Designing an antibody against a phage tail assembly protein

The target is a phage tail assembly protein, or possibly one domain of it: MKYILTKEYEFEGTKYTEVELNIDELTGKDVSAAKRVWAKSGNYSPLMASDSDFCIYLAAKSAKLPVEFMENLPAKDYCAIAQEVSNFLMG

The starting antibody Fv, with its heavy (HC) and light (LC) chains each numbered sequentially, is: VH: DVQLVESGGGLVQPGGSRKLSCAASGFSSPLKFMHWVRQAPEMGLEWVAYIIVKLDEIYYGDTVKGRFTISRDNPKNTLFLQMTSLRSEDTAMYYCARYGRVGGETIMAMYYWGQGTSVTVSS VL: NIMLTQSPSSLAVSAGERVTMSCKSTQSLLNLLYNKNTLAWYQQKPGQSPKLLIYWASNRASGVPDRFTGSGSGTDFTLTINSVQPEDLAVYYCHQSLLLPTFGGGTKLEIK

Backbone model:
Amino acid sequence: MKYILTKEYEFEGTKYTEVELNIDELTGKDVSAAKRVWAKSGNYSPLMASDSDFCIYLAAKSAKLPVEFMENLPAKDYCAIAQEVSNFLMG
Amino acid sequence: DVQLVESGGGLVQPGGSRKLSCAASGFSSPLKFMHWVRQAPEMGLEWVAYIIVKLDEIYYGDTVKGRFTISRDNPKNTLFLQMTSLRSEDTAMYYCARYGRVGGETIMAMYYWGQGTSVTVSS
Amino acid sequence: NIMLTQSPSSLAVSAGERVTMSCKSTQSLLNLLYNKNTLAWYQQKPGQSPKLLIYWASNRASGVPDRFTGSGSGTDFTLTINSVQPEDLAVYYCHQSLLLPTFGGGTKLEIK
Repeated sequence: MKYILTKEYEFEGTKYTEVELNIDELTGKDVSAAKRVWAKSGNYSPLMASDSDFCIYLAAKSAKLPVEFMENLPAKDYCAIAQEVSNFLMG
Repeated sequence: DVQLVESGGGLVQPGGSRKLSCAASGFSSPLKFMHWVRQAPEMGLEWVAYIIVKLDEIYYGDTVKGRFTISRDNPKNTLFLQMTSLRSEDTAMYYCARYGRVGGETIMAMYYWGQGTSVTVSS
Repeated sequence: NIMLTQSPSSLAVSAGERVTMSCKSTQSLLNLLYNKNTLAWYQQKPGQSPKLLIYWASNRASGVPDRFTGSGSGTDFTLTINSVQPEDLAVYYCHQSLLLPTFGGGTKLEIK
């Protein structure tokens, strides 16, 4: 899945206009790691598919980008990417 | 047309077992975030369990935890609910359900329901 | 778990009357990812499966008549039927999907 950024975004010297989210390529290791990140937030919830920390971690893994890439995005793009992952998981 | 069809209900003795099926058709991704919901005779709706299929993450309601198990056959687009140690309180119509979407966004609400399959636990 | 309390448990009205029913939750139903209240309303006619009426507290599902209006936020939600029709004979359930899903106990609507 391709997400178009609202404006050009620079991360560690590289400029991006889009992010490719390959959610179908996620592994069990990726999911386990995301669950650990989610649990550390202190706001553990049984419905992880609607939690932004969980969804953003999966987004970063699916794009083969560091989590910091996602965390430093403009708020609009961050929230939209989290929602795209959530929508994919929930159907 | 999209459709969910439950089957496998019937009469079961207390302590017995039964496996329910939910066949999904007409969806572009037939199994995604799937729910089981039940309704005892003359009673309200009770959420039983869900599965996030892409993550293989499963959660159960407190009244069924340890006795019921979700499984699936992805090639056949079929969700299962294995019920064991059945009690009279498990007598209900069992529905499978799926969230809807508007404009590519989940609505986090069960737009799609099957017709239900009835389970009666009686001696 | 989040508990939902519906009131009244039942009511009977004449066709054409305005009906209001309540759903109250034990905690806020605001989903921070979507910035929307994760509260839905379902109609269940006798002998039928539930049918979605309202999602995100106030959005009508496809094909739902204008007379059905959902409102509220946080912990207090209302379903209103502006001019009740004979075919609205049903039980109405609220449902939250913020955490592990739960349903309200239902409001049974009868038409005199």

All structures and outcomes described here are computed predictions, and none is an experimental measurement.

What does HC Y99T/G100Y do to the starting design? Predicted affinity stays about the same. HC Tyr99 in CDR-H3 rests against the target's Met90, which the shorter threonine only grazes, and the new HC Tyr100 finds no lasting partner. Nearby, HC Arg101 and LC Tyr34 gain packing on the target's Asn87, while other contacts fade, so gains and losses may cancel. The starting design remains the parent, the design on which the next mutations are made.

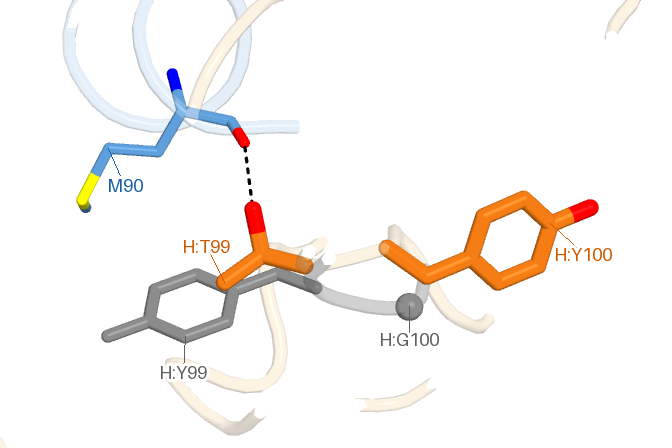
HC Y99T/G100Y near the target's Met90, with old side chains in gray, new ones in orange and target residues in blue. The close-ups each come from a single predicted structure, whose polar contacts are dashed; the text follows the consensus of the predictions, so the two can differ.

How does the pair HC Y59F and LC L33Y fare? It is expected to be a much weaker binder, and no reliable complex emerges. In the parent, HC Tyr59 in CDR-H2 lies against the target's Pro46 and Met48. LC Leu33 in CDR-L1 nestles among the target's Ser50, Ser52, Ala82 and Gln83, and its backbone hydrogen-bonds to Gln83. Crowding by the new ring seems a likelier cause than the loss of a hydroxyl at HC position 59, but this round cannot separate them.

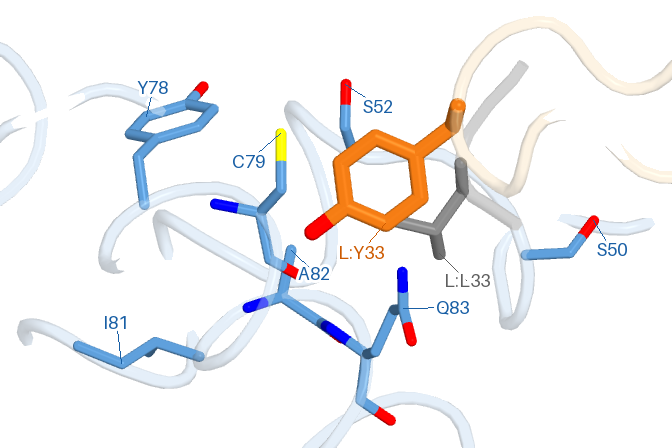
LC L33Y laid onto the parent's pose, near target residues including Ser50, Ser52, Ala82 and Gln83.

What follows from LC Y34Q? Predicted affinity falls sharply, and the antibody can no longer be placed with confidence. LC Tyr34 in CDR-L1 lies along a target helix, packing on Gln83 and Ser86 and hydrogen-bonding to Ser86 and Asn87. Glutamine can also form hydrogen bonds, but it probably lacks the reach and the broad, rigid face that let tyrosine do both jobs. The parent keeps its tyrosine.

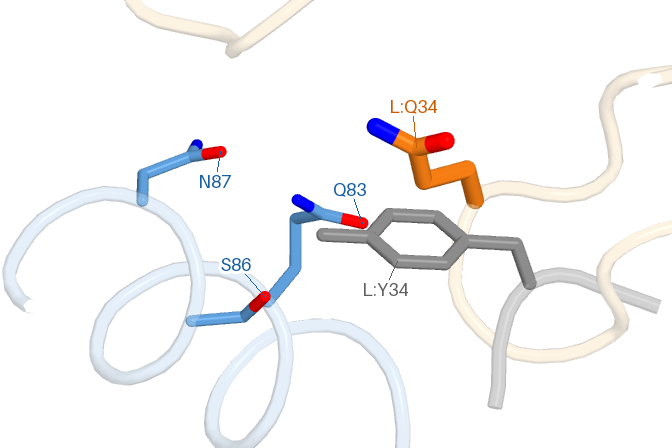
LC Y34Q beside the target's Gln83, Ser86 and Asn87.

What is the effect of HC K54A? The mutation is predicted to improve binding, and the variant becomes the parent. HC Lys54 in CDR-H2 forms a salt bridge with the target's Asp24 and leans on Phe88 and Leu89. Alanine gives up the bridge and only brushes those two residues. In CDR-L3, however, LC Leu98 gains a backbone-to-backbone hydrogen bond with the target's Leu47, and LC Leu99 meets Ser45. Removing the long side chain may let the whole antibody settle better. An exposed salt bridge can be worth little, since both charges must shed water to form it.

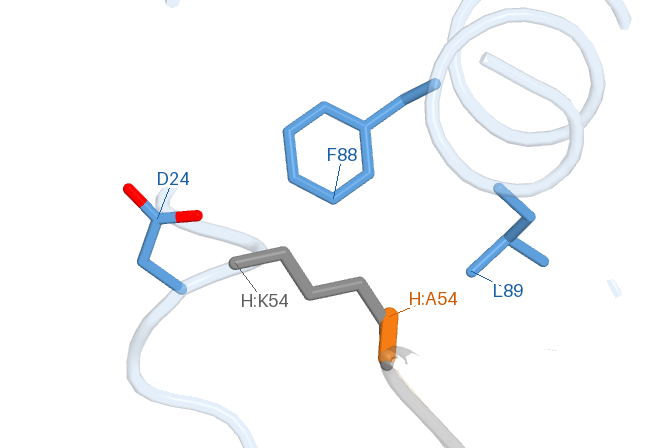
HC K54A with the target's Asp24, Phe88 and Leu89.

Where does HC I52Y lead? The modelled interaction gets far weaker, with no dependable binding arrangement. HC Ile52 in CDR-H2 makes only glancing contact with the target's Leu47, Met48, Ala49 and Leu89. Light contact need not mean spare room, and a tyrosine ring is probably too large for the space between them. Isoleucine stays.

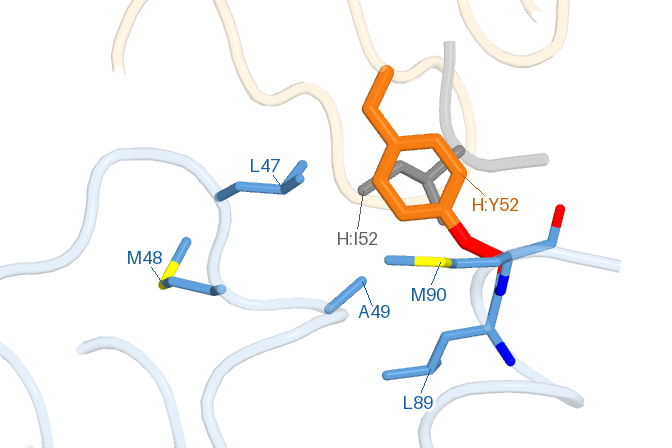
HC I52Y among the target's Leu47, Met48, Ala49, Leu89 and Met90.

How does HC R101K compare with the parent? The two perform about equally in silico. HC Arg101 in CDR-H3 hydrogen-bonds to the backbone of the target's Asn87 and packs on Asn87 and Gly91, and lysine does the same. Either long, positively charged side chain seems to serve, so the parent is unchanged.

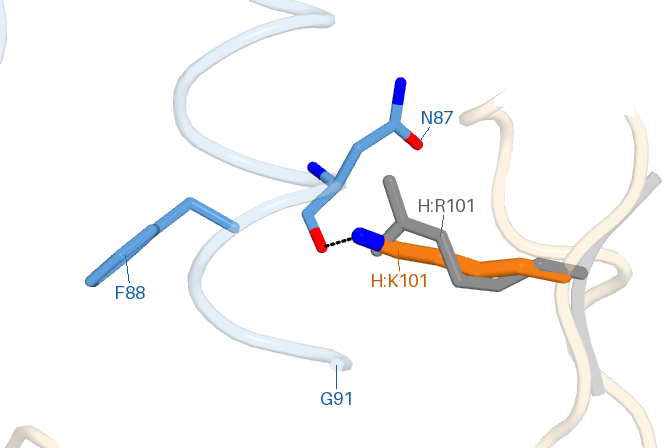
HC R101K next to the target's Asn87, Phe88 and Gly91.

What happens with HC Y50D/E57Y? The pair is predicted to impair binding severely and yields no trustworthy complex. Both positions lie in CDR-H2. HC Tyr50 covers the target's Leu47, while HC Glu57 packs on Met48 and Lys35 and forms a salt bridge with that lysine. Aspartate puts a charge beside a hydrophobic side chain, and tyrosine removes the charge that pairs with Lys35. Either could be responsible, and neither is kept.

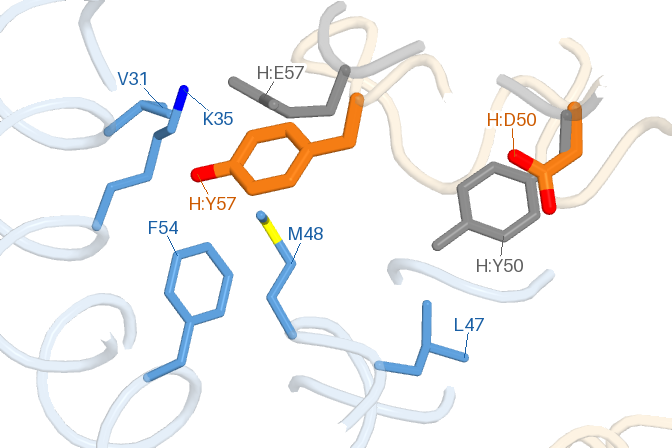
HC Y50D/E57Y laid onto the parent's pose, near the target's Val31, Lys35, Leu47, Met48 and Phe54.

What comes of combining HC Y59R with LC L33Q? The variant underperforms in silico and is set aside. HC Arg59 loses the tyrosine's packing on the target's Met48 and only skims Trp38. LC Gln33 keeps the leucine's contacts and adds hydrogen bonds to the target's Ser86 and the backbone of Ala82. Those bonds may not repay the cost of burying a polar group, or the lost aromatic packing may outweigh them. The two effects cannot be told apart here.

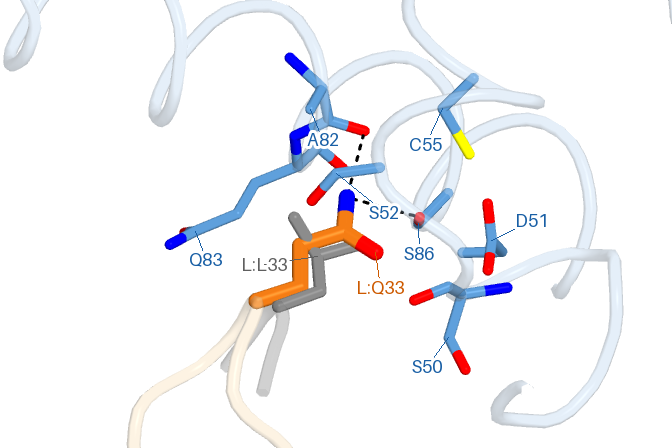
LC L33Q among target residues including Ser50, Ala82, Gln83 and Ser86.

What does HC E105Q bring? Predicted affinity is essentially unchanged, and the parent stands. HC Glu105 in CDR-H3 has only marginal contact with the target's Gln83 and Asn87. Glutamine forms a hydrogen bond to Gln83, but such a bond probably just replaces one that water would supply.

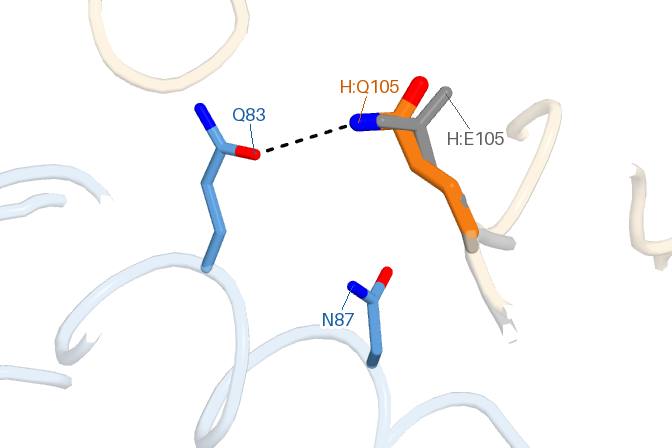
HC E105Q near the target's Gln83 and Asn87.

How does LC L33F fare? It is expected to be a far weaker binder, with no convincing placement on the target, and is dropped. LC Leu33 fits against the target's Ser50, Ala82 and Gln83. Variants with either aromatic residue here lose a reliable complex, whereas the slimmer glutamine still fits. This suggests a site too tight for a ring, even a hydrophobic one.

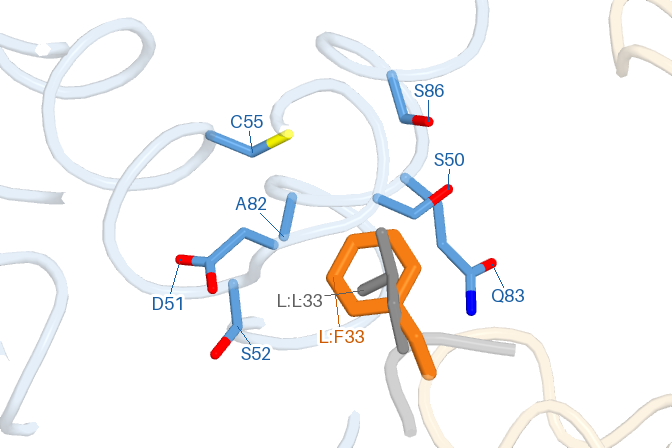
LC L33F among target residues including Ser50, Ser52, Ala82 and Gln83.

What results from HC F33M together with LC L99T? The modelled interaction gets stronger, and both mutations pass into the new parent. In CDR-H1, HC Met33 packs on the target's Leu47 and Met90, just as phenylalanine does. In CDR-L3, LC Thr99 trades the leucine's packing on the target's Ser45 and Pro46 for faint contact with Ser45 and Leu47, and the backbone hydrogen bond from LC Leu98 disappears. These contacts do not explain the gain. Flexible methionine may fit the hydrophobic patch more easily, but neither mutation is tested alone.

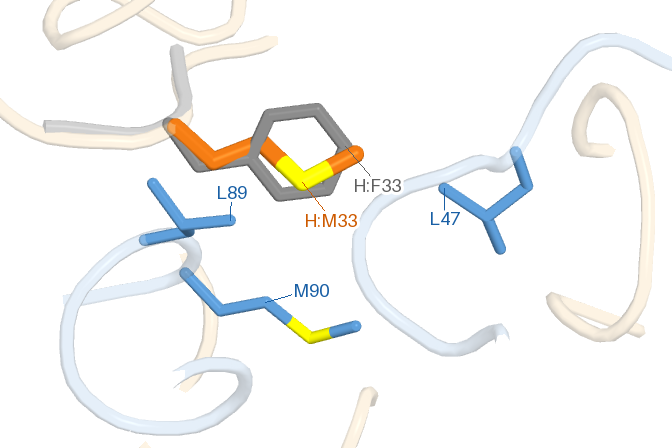
HC F33M against the target's Leu47, Leu89 and Met90.

What is the outcome of HC L55I/R101K/T106V? Predicted affinity rises, and all three are carried forward. HC Ile55 in CDR-H2 keeps the leucine's contact with the target's Phe54 and exchanges Leu89 for Val31. HC Lys101 stays on the target's Gly91 but loses the arginine's hydrogen bonds. HC Val106 in CDR-H3 keeps its backbone hydrogen bond to the target's Asn87 and extends its packing from Met90 to Asn87 and Gly91. HC Gly104 also gains a backbone hydrogen bond to Asn87. Since R101K alone makes little difference on an earlier parent, the two branched hydrophobic residues are the likelier contributors, though their shares are unknown.

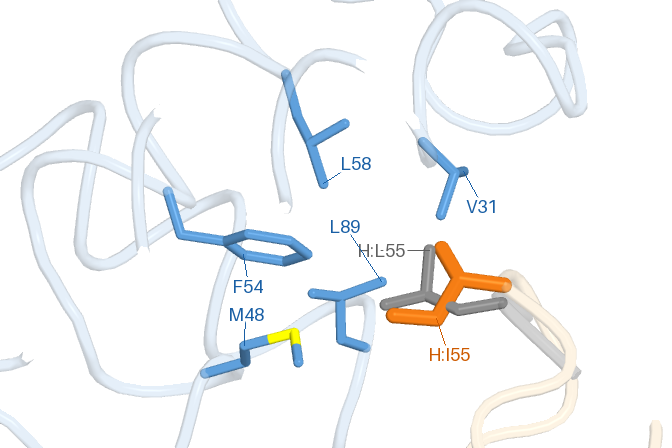
HC L55I with the target's Val31, Met48, Phe54, Leu58 and Leu89.

What does HC M108L do? It is predicted to impair binding, so methionine stays. Both side chains at this CDR-H3 position pack on the target's Met90, although LC Tyr34 loses its packing on Asn87 in the variant. The contacts offer little explanation, but branched leucine may sit less comfortably than pliable methionine.

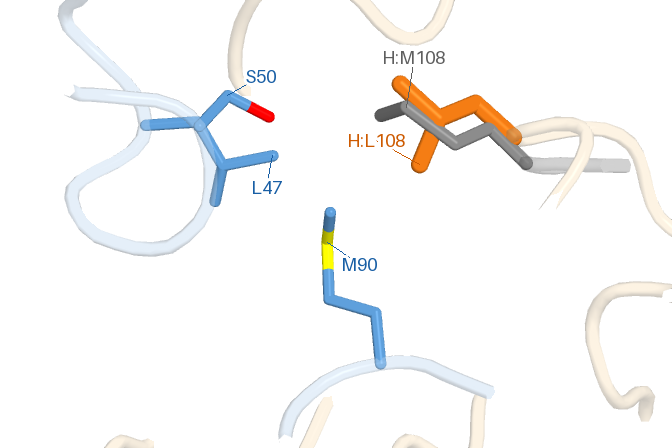
HC M108L near the target's Leu47, Ser50 and Met90.

How do HC V102E/M108L and LC P101A perform together? The variant is expected to be a weaker binder than the parent and is not kept. Neither HC position 102 in CDR-H3 nor LC position 101 in CDR-L3 has a stable target contact, before or after mutation. HC Leu108 again rests on the target's Met90, and its earlier result suggests that it could account for the decline.

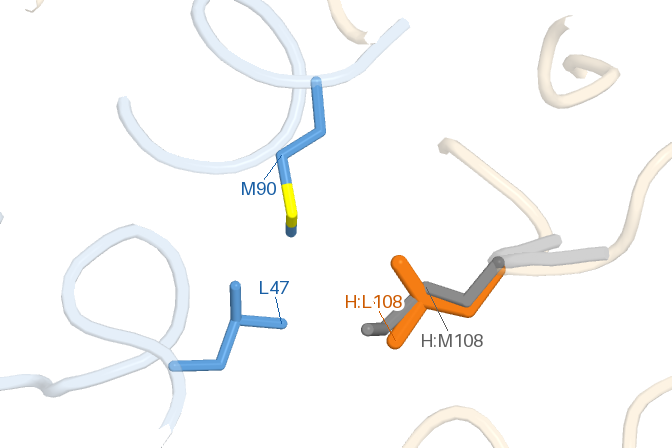
HC M108L, one of this round's mutations, beside the target's Leu47 and Met90.

And what of HC S28K/V102E/M108L? Predicted affinity falls, leaving the parent in place. HC Lys28 in CDR-H1 and HC Glu102 make no lasting contact with the target, like the residues they replace, while HC Leu108 still meets the target's Met90. The added charges find no partner there, and M108L remains the common suspect.

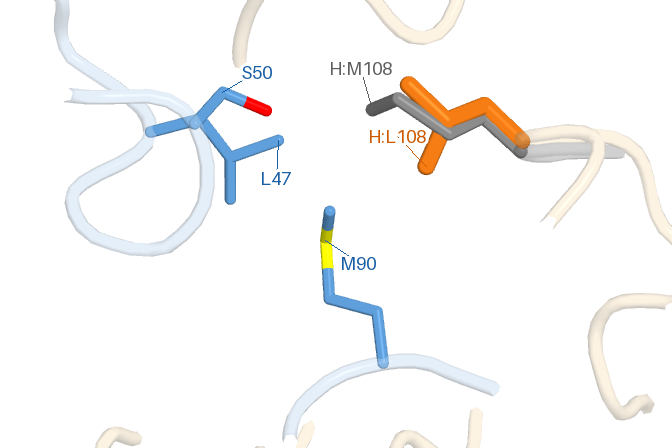
HC M108L, from this round's variant, with the target's Leu47, Ser50 and Met90.

The best design overall carries HC F33M/K54A/L55I/R101K/T106V and LC L99T. It has a confidently modelled interface and is expected to be a much stronger binder than the starting antibody: VH: DVQLVESGGGLVQPGGSRKLSCAASGFSSPLKMMHWVRQAPEMGLEWVAYIIVAIDEIYYGDTVKGRFTISRDNPKNTLFLQMTSLRSEDTAMYYCARYGKVGGEVIMAMYYWGQGTSVTVSS VL: NIMLTQSPSSLAVSAGERVTMSCKSTQSLLNLLYNKNTLAWYQQKPGQSPKLLIYWASNRASGVPDRFTGSGSGTDFTLTINSVQPEDLAVYYCHQSLTLPTFGGGTKLEIK

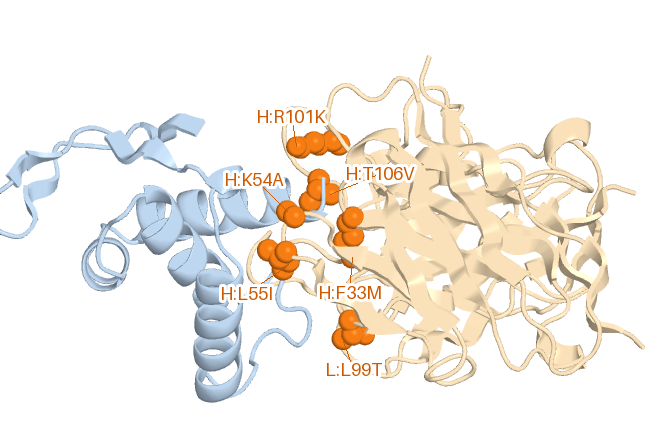
The whole final complex, with the target in pale blue, the antibody in pale orange and the mutated side chains as orange spheres.

The predictions favor a binder that covers the target's hydrophobic residues with closely fitting side chains. Met90 is met by HC Met33, Tyr99, Val106 and Met108, with methionine preferred to leucine at 108. The target's Leu47 takes HC Tyr50, its Leu89 takes HC Ile52, and its Val31 and Phe54 take HC Ile55. A small residue suits HC position 54.

The favored polar contacts center on the target's Ser86 and Asn87, both hydrogen-bonded by LC Tyr34, with the backbones of HC Gly104 and Val106 also holding Asn87. HC Glu57 supplies an acid for the target's Lys35, and LC Leu33 supplies a compact aliphatic group beside Ser50, Ala82 and Gln83.

The predictions argue against aromatic rings at HC position 52 or LC position 33, against giving up LC Tyr34, and against replacing HC Tyr50 and Glu57 together. Added hydrogen bonds, and charges with no partner on the target, bring no predicted gain in the variants tried.